Mutations in an antibody Fv against a Cyanovirin-N domain-containing protein

The target was a Cyanovirin-N domain-containing protein from the Colletotrichum acutatum species complex.

Target sequence: MKLMTGIITAMIAFFATTSFAESEGGFMEPCKTVSLKEAFYKPCKECPRRAFYKVLAGCTALDGKPYDNELNLNLCLVNDHGKIQWRRRGGFDKSCEKCSLGKANKKKVEMTCYCADGVNKELRMNIIDLNKRIELRGNTIWCGEEMGIASTLK

Starting Fv, with heavy (HC) and light (LC) chains each numbered sequentially: VH: EVQLVESGGGLVQPGGSLRLSCAASGFTVEDYSMHWVRQAPGKGLEWVARINAFIDTTRYADSVKGRFTISADTSKNTAYLQMNSLRAEDTAVYYCAKALGKEYHNVFGVWGQGTLVTVSS VL: DIQMTQSPSSLSASVGDRVTITCRASQDISVNGNKFLAWYQQKPGKAPKLLIYWASTLQSGVPSRFSGSGSGTDFTLTISSLQPEDFATYYCQQTLRAPLTFGQGTKVEIK

Co-folded model of the target and the binder:
Amino acid sequence: MKLMTGIITAMIAFFATTSFAESEGGFMEPCKTVSLKEAFYKPCKECPRRAFYKVLAGCTALDGKPYDNELNLNLCLVNDHGKIQWRRRGGFDKSCEKCSLGKANKKKVEMTCYCADGVNKELRMNIIDLNKRIELRGNTIWCGEEMGIASTLK
Amino acid sequence: EVQLVESGGGLVQPGGSLRLSCAASGFTVEDYSMHWVRQAPGKGLEWVARINAFIDTTRYADSVKGRFTISADTSKNTAYLQMNSLRAEDTAVYYCAKALGKEYHNVFGVWGQGTLVTVSS
Amino acid sequence: DIQMTQSPSSLSASVGDRVTITCRASQDISVNGNKFLAWYQQKPGKAPKLLIYWASTLQSGVPSRFSGSGSGTDFTLTISSLQPEDFATYYCQQTLRAPLTFGQGTKVEIK
Repeated sequence: MKLMTGIITAMIAFFATTSFAESEGGFMEPCKTVSLKEAFYKPCKECPRRAFYKVLAGCTALDGKPYDNELNLNLCLVNDHGKIQWRRRGGFDKSCEKCSLGKANKKKVEMTCYCADGVNKELRMNIIDLNKRIELRGNTIWCGEEMGIASTLK
Repeated sequence: EVQLVESGGGLVQPGGSLRLSCAASGFTVEDYSMHWVRQAPGKGLEWVARINAFIDTTRYADSVKGRFTISADTSKNTAYLQMNSLRAEDTAVYYCAKALGKEYHNVFGVWGQGTLVTVSS
Repeated sequence: DIQMTQSPSSLSASVGDRVTITCRASQDISVNGNKFLAWYQQKPGKAPKLLIYWASTLQSGVPSRFSGSGSGTDFTLTISSLQPEDFATYYCQQTLRAPLTFGQGTKVEIK
């Protein structure tokens, strides 16, 4: 237990807590062909379709072998009043849209999204460097304590 | 011939400050995660801080967060640990360590010989 | 945070003995077969030296009498035939994520 039990302290624990600051970043060095994929699901039968965003990357693991990786960004980003921040299971896609990757190199990969800051219809532009907190551990990319999915290349 | 040479240790009073240096040779400091690990007299190893200068990220142990700052100067190929608000429990030998490889961020492949910091009134 | 617990705290053994040191993580530190554990040797007055990483991969220059095994939360360092130069303290470390944490150490004394 990290002193913040999810059941009894969930309301006060969602903020920019220190629990997310556990990953190093740096996945852009071992990983190539990095892209962002918009996927969709319905949270209930009568609910509107919701987007979520996955990072896709081909990564060379510590064993020298290539692995296809994907990571659901809802596991590690939150929209906090119109500003994207790193937070475990933050669900940022609930109120952010039109996400795309911009400038990318071994040092950074910036994602731009437009995020609501409340009940207003106005969206705030956000730029966040995914390379700050997504890292390759073994054959799989992680953000904080959340693990992506890795599979072998054919 | 990868080498790490720490310096800057010494005797300091509680509340004081010191800056430790870790001069690196045989590799470029920007390319590998650099760490500080300390060992109190007669005690075990405690990780203190990590910097990845390539992507400009840092991490700290809770015991030093807010008081210590890790940094790197790529032009001098040197990592630093700025220690402020020092306490008696910060007394230790401080080792600088280089990550084993670019993808082995958390494995300490090369260590310096350490520099002693004594915090005593 | 991931706590690391070593056993025993110390041991005495004769040259030629097989020595086993165990290390337990408070959480699973294996991911898709990758085992995020390293072992270090530290002699008195010296810096630690990497022996093993990924639980079982021997660092270059380390004698083959050292071996590592384990998965999940339970890991073992074995010295198959103890030599006089193996008198040291041994530490395990989880390498999965910060804060990086070490076991409390195992002092190996030679009779």

Nothing here was measured: every structure and every effect on binding was a computational prediction.

1. If HC Y104→L, LC N32→S and LC W54→F were made together, binding would probably be compromised relative to the starting Fv, our reference. The mutations removed an aromatic ring from CDR-H3, shortened a polar side chain in CDR-L1 and shrank a ring in CDR-L2. Neither antibody could be placed reliably on the target, so no contacts explained the decline. The reference stayed.

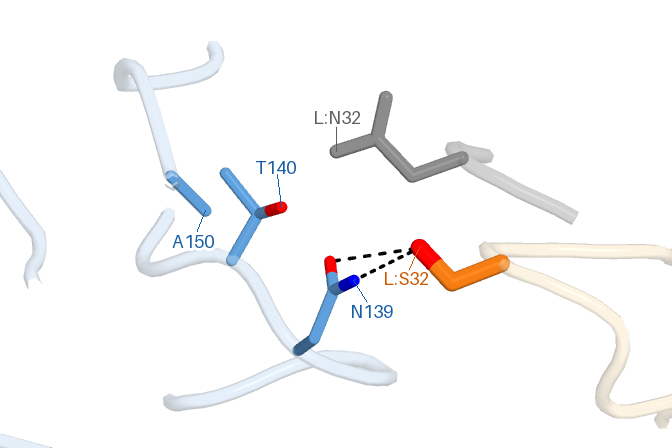
LC N32→S near target N139, T140 and A150, with the old side chain in gray, the new one in orange and target residues in blue. These views use one predicted model apiece and draw its polar contacts as dashes; the text counts only contacts that most of the models share.

2. Taken as a whole, the design with HC E30→D, HC F54→K and HC K102→P was predicted to bind less tightly than the reference. It shortened an acid in CDR-H1, traded a ring for a positive charge in CDR-H2 and put a backbone-restricting proline into CDR-H3. With no dependable binding geometry before or after, the cause remained open, and all three were dropped.

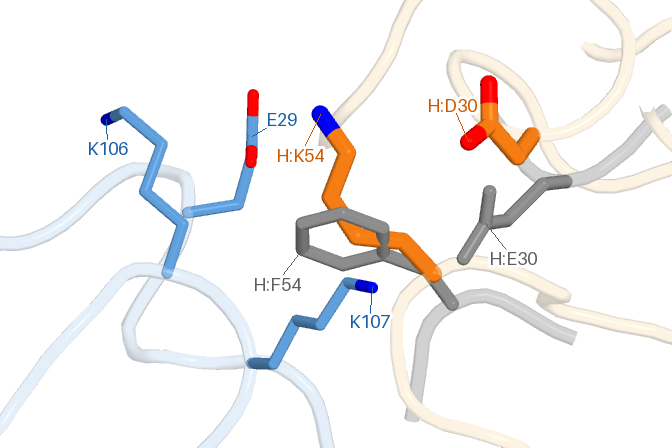
HC F54→K and HC E30→D, with target E29, K106 and K107.

3. The bottom line on HC T57→K was poorer predicted binding. A short, branched CDR-H2 residue with a hydroxyl became long, flexible and positively charged. Either size or charge might have mattered, but both complexes were too uncertain to say. Threonine stayed.

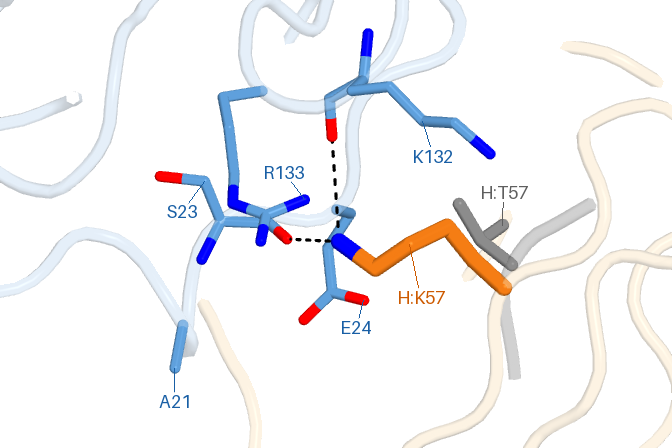
HC T57→K, with target S23, E24, K132 and R133.

4. When HC F54→V was modeled, the complex was destabilized. Valine kept this CDR-H2 position hydrophobic, so hydrophobicity alone was apparently not enough, and the reach or flat face of phenylalanine may have counted. There were no trustworthy contacts to check that against, and the reference was kept.

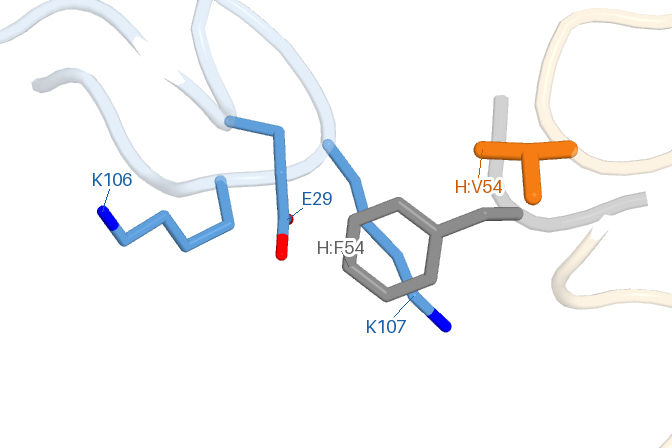
HC F54→V, with target E29, K106 and K107.

5. As far as predicted binding went, HC R50→N, HC F54→S and HC R59→K were jointly detrimental. CDR-H2 gave up an aromatic ring and two guanidinium groups, although lysine preserved the charge at HC position 59. Losing the ring might have contributed, as in design 4, but the antibody still had no settled position on the target. None was retained.

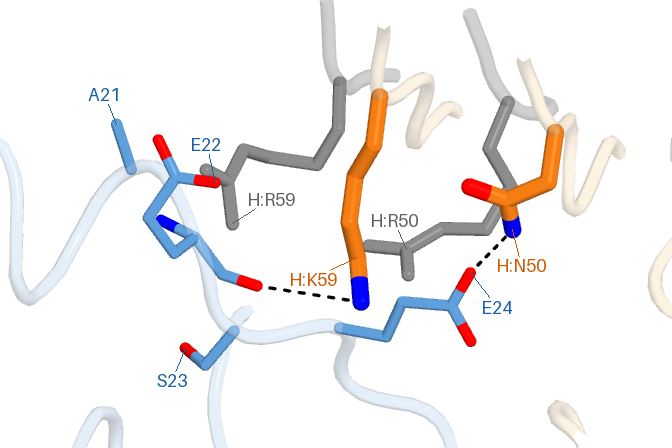
HC R59→K and HC R50→N, with target A21, E22, S23 and E24.

6. With LC A98→G in place, the binder outperformed the reference in the prediction. A credible binding geometry appeared where there had been none, yet the new glycine in CDR-L3 only grazed target E22. So faint a contact hardly explained the gain. Perhaps removing the methyl group relieved crowding, or glycine let the loop adopt a more suitable backbone shape. This design became the reference.

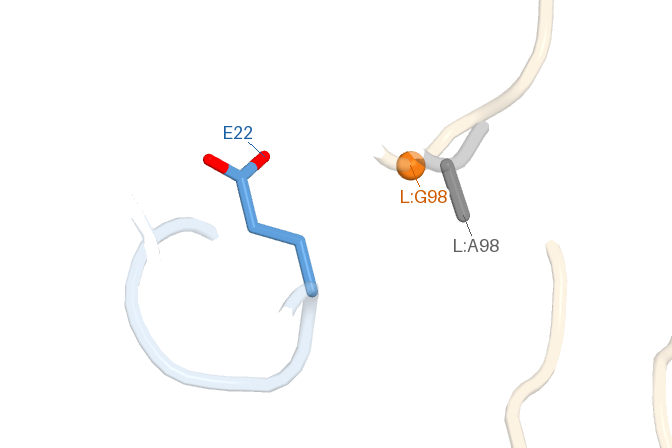
LC A98→G, with target E22.

7. If HC I55→L and HC K102→Q were introduced, binding would be expected to suffer badly. In the reference, HC I55 in CDR-H2 rested against target G25, G26 and K107, and its backbone hydrogen-bonded to target K132. HC K102 in CDR-H3 lay against target E29. After the mutations, the binding geometry was no longer reliable. Leucine branches farther from the backbone than isoleucine and might have fitted the glycine surface poorly, but losing a positive charge beside a glutamate could also have hurt. Neither was kept.

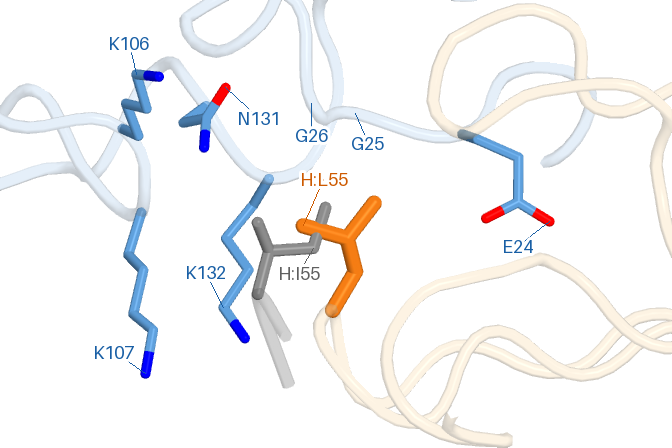
HC I55→L, with target G25, G26, K107 and K132.

8. Taken as a pair, HC R50→K and LC N32→D gave a design predicted to bind far less tightly than the reference. HC R50 in CDR-H2 had packed against target E24 and formed a salt bridge with it, while LC N32 in CDR-L1 had hydrogen-bonded to target N139 and T140. The mutant had no convincing placement. Lysine keeps the charge but lacks arginine's reach and hydrogen-bonding geometry, and aspartate replaces an amide donor with a negative charge. Either could have been responsible, and both were discarded.

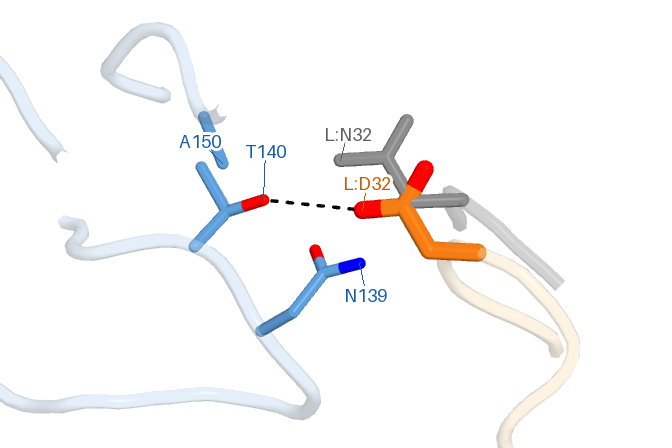
LC N32→D, with target N139, T140 and A150.

9. The verdict on HC T57→L with HC K102→S was much poorer predicted binding. HC T57 had hydrogen-bonded to the backbone of target E24 and leaned on target K132, and HC K102 had touched target E29. Afterward, the complex was too uncertain to assign contacts. Leucine, like the lysine in design 3, is larger than threonine and has no hydroxyl, which suggested a need for a small polar residue, although the CDR-H3 mutation might have shared the blame. The reference stood.

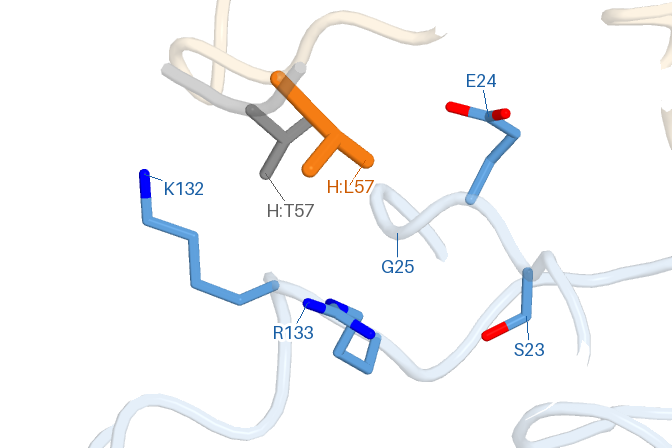
HC T57→L, with target S23, E24, G25, K132 and R133.

10. When LC V31→T, LC N32→Y and LC L96→E were modeled, the complex was strongly destabilized. In CDR-L1, LC V31 had nestled against target W142 and M147, next to the hydrogen bonds from LC N32 to target N139 and T140. In CDR-L3, LC L96 had also touched target W142, with its backbone bonded to target R137. No dependable arrangement survived. Putting a hydroxyl and a carboxylate against a hydrophobic patch was plausibly costly, as was replacing a small amide with a bulky ring, but the effects could not be separated. All three were left behind.

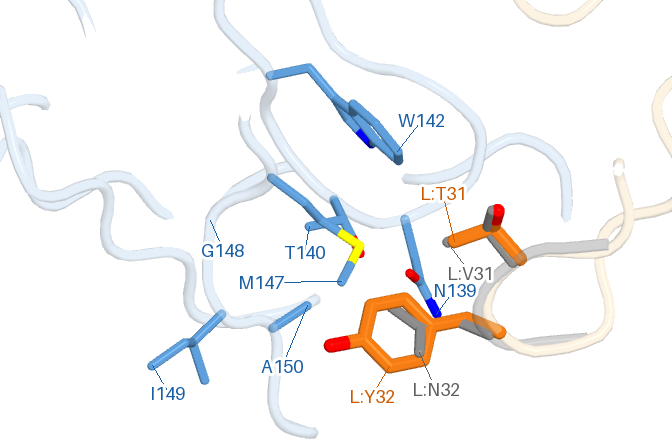
LC N32→Y and LC V31→T, with target N139, T140, W142 and M147.

11. As far as modeled binding went, LC F36→V was severely detrimental. The CDR-L1 phenylalanine had lain against target R137, and with valine the antibody lost its defined position. Here a single mutation was responsible. An aromatic face can offer arginine both broad packing and a cation–π interaction, and a short aliphatic side chain presumably could not substitute. Phenylalanine stayed.

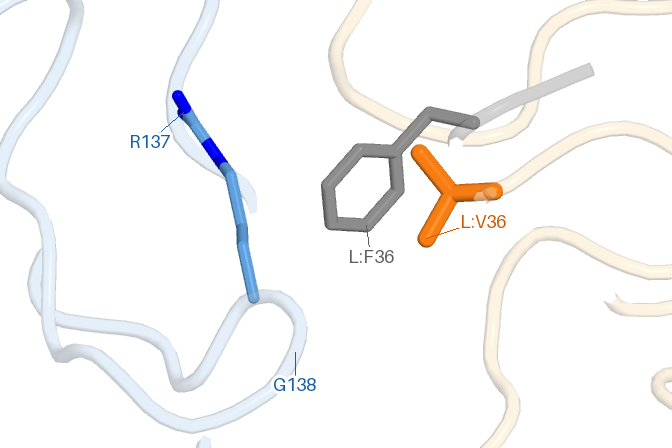
LC F36→V, with target R137 and G138.

12. With HC E103→I, HC V107→I and LC R97→Q in place, the binder was predicted to outperform the reference. In CDR-H3, HC E103 had touched only target P30, whereas isoleucine packed against target E29, P30 and L62. That plausibly added hydrophobic contact while removing an acid from beside another acid. HC position 107, in the same loop, made no consistent contact with either side chain. In CDR-L3, LC R97 had rested on target E145, close to the like charge of target R137, and glutamine merely brushed that arginine. No mutation could be credited alone, and all three entered the new reference.

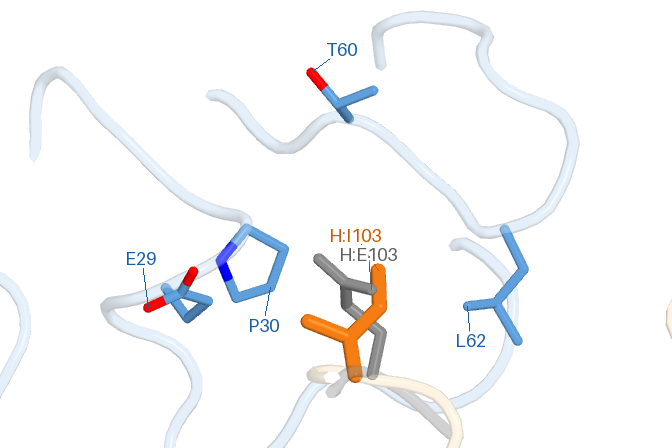
HC E103→I, with target E29, P30, T60 and L62.

13. If HC N106→R and LC Q97→R were added, binding would be expected to improve. HC N106 in CDR-H3 had made no lasting contact, but arginine formed a salt bridge with target E135. The restored LC R97 went beyond glutamine's light touch on target R137, packing against target W142 and pairing with target E145. Both arginines sat near target R137, so the salt bridges apparently outweighed any repulsion. Elsewhere, LC N34 gained a hydrogen bond to the backbone of target N139, and LC V31 lost contact with target W142. The pair went forward in the new reference, their separate contributions unresolved.

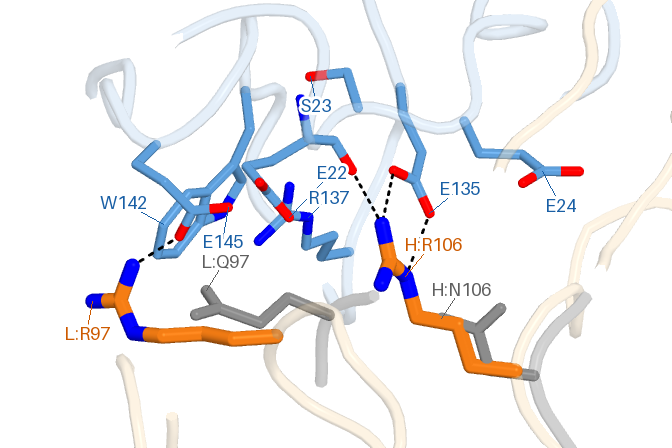
LC Q97→R and HC N106→R, with target E135, R137, W142 and E145.

14. Taken together, HC R59→K and LC N32→E gave a design predicted to bind less tightly than the reference. HC R59 in CDR-H2 had hydrogen-bonded to the backbone of target S23, near the like charge of target R133. Lysine instead lay against target E22 and bonded to its backbone. In CDR-L1, the hydrogen bonds from LC N32 to target N139 and T140 gave way to glancing contacts with those residues and target M147. LC N34 also lost its bond to the target N139 backbone, though HC R106 gained packing against target R137. The loosened CDR-L1 network was a plausible but unproven cause, and neither mutation was kept.

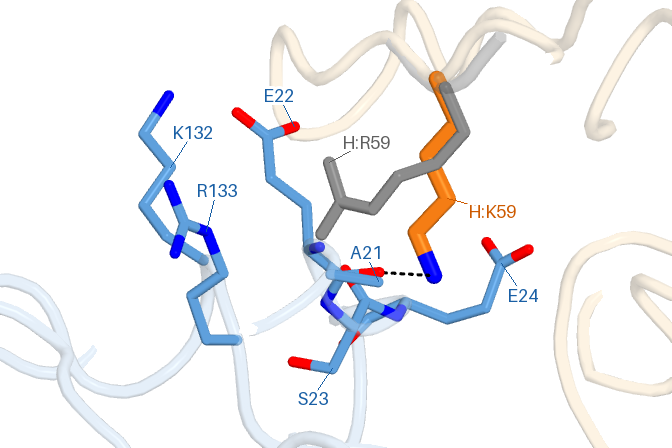
HC R59→K, with target E22, S23 and R133.

15. The bottom line on HC Y104→S was essentially unchanged predicted binding. Tyrosine and serine at this CDR-H3 position both touched target L62, and HC R106 picked up packing against target R137. The ring seemed dispensable, unless that new contact made up for it. With no clear gain, the reference kept tyrosine.

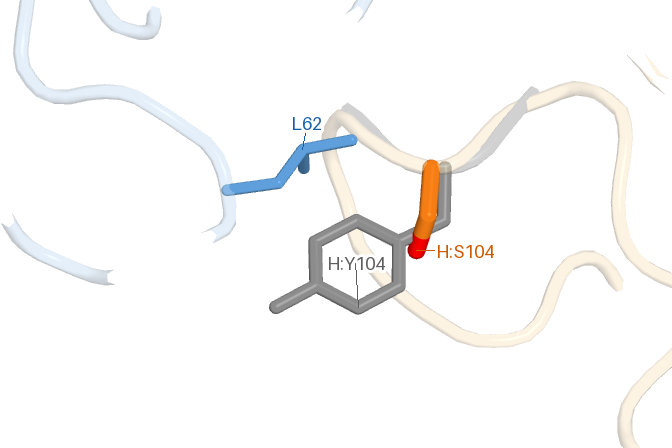
HC Y104→S, with target L62.

The best overall was design 13, which carried LC A98→G, HC E103→I, HC N106→R and HC V107→I, with LC R97 back as it began. Its predicted binding was far better than that of the starting Fv, although the modeled interface earned only moderate confidence.

Final sequence: VH: EVQLVESGGGLVQPGGSLRLSCAASGFTVEDYSMHWVRQAPGKGLEWVARINAFIDTTRYADSVKGRFTISADTSKNTAYLQMNSLRAEDTAVYYCAKALGKIYHRIFGVWGQGTLVTVSS VL: DIQMTQSPSSLSASVGDRVTITCRASQDISVNGNKFLAWYQQKPGKAPKLLIYWASTLQSGVPSRFSGSGSGTDFTLTISSLQPEDFATYYCQQTLRGPLTFGQGTKVEIK

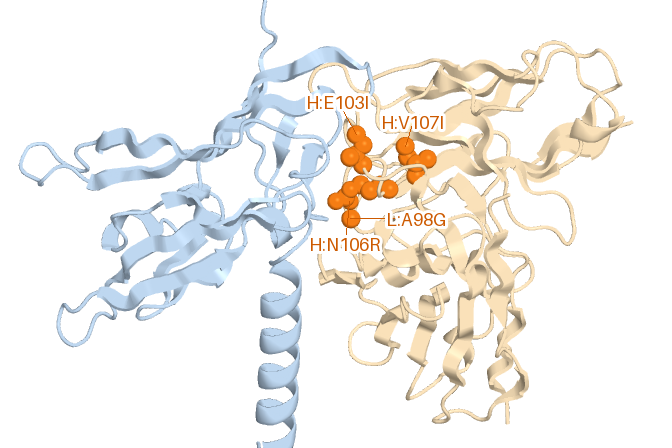
The whole final complex, with the target in pale blue, the binder in pale orange and side chains that differ from the start as orange spheres.

So what did this target want? On the light chain, the predictions favored glycine at LC position 98 and an aromatic ring at LC F36 against target R137, each supported by a single mutation. The favored model also had small amides at LC N32 and LC N34 for the target's G138–T140 stretch, hydrophobic LC V31 and LC L96 for target M147 and W142, and LC R97 for target E145.

On the heavy chain, single mutations supported the ring of HC F54, which lay against target K106 and K107, and the small, hydroxyl-bearing HC T57 at the target E24 backbone. Evidence from combined mutations favored isoleucines at HC positions 55 and 103 for packing, and arginines at HC positions 50 and 106 for target E24 and E135. HC position 104 tolerated serine. The predictions argued against shrinking HC F54 or LC F36 and against enlarging HC T57. Less certainly, they discouraged replacing LC N32 or HC K102, putting polar groups against the target's hydrophobic patch, and assuming that a conservative swap would be harmless.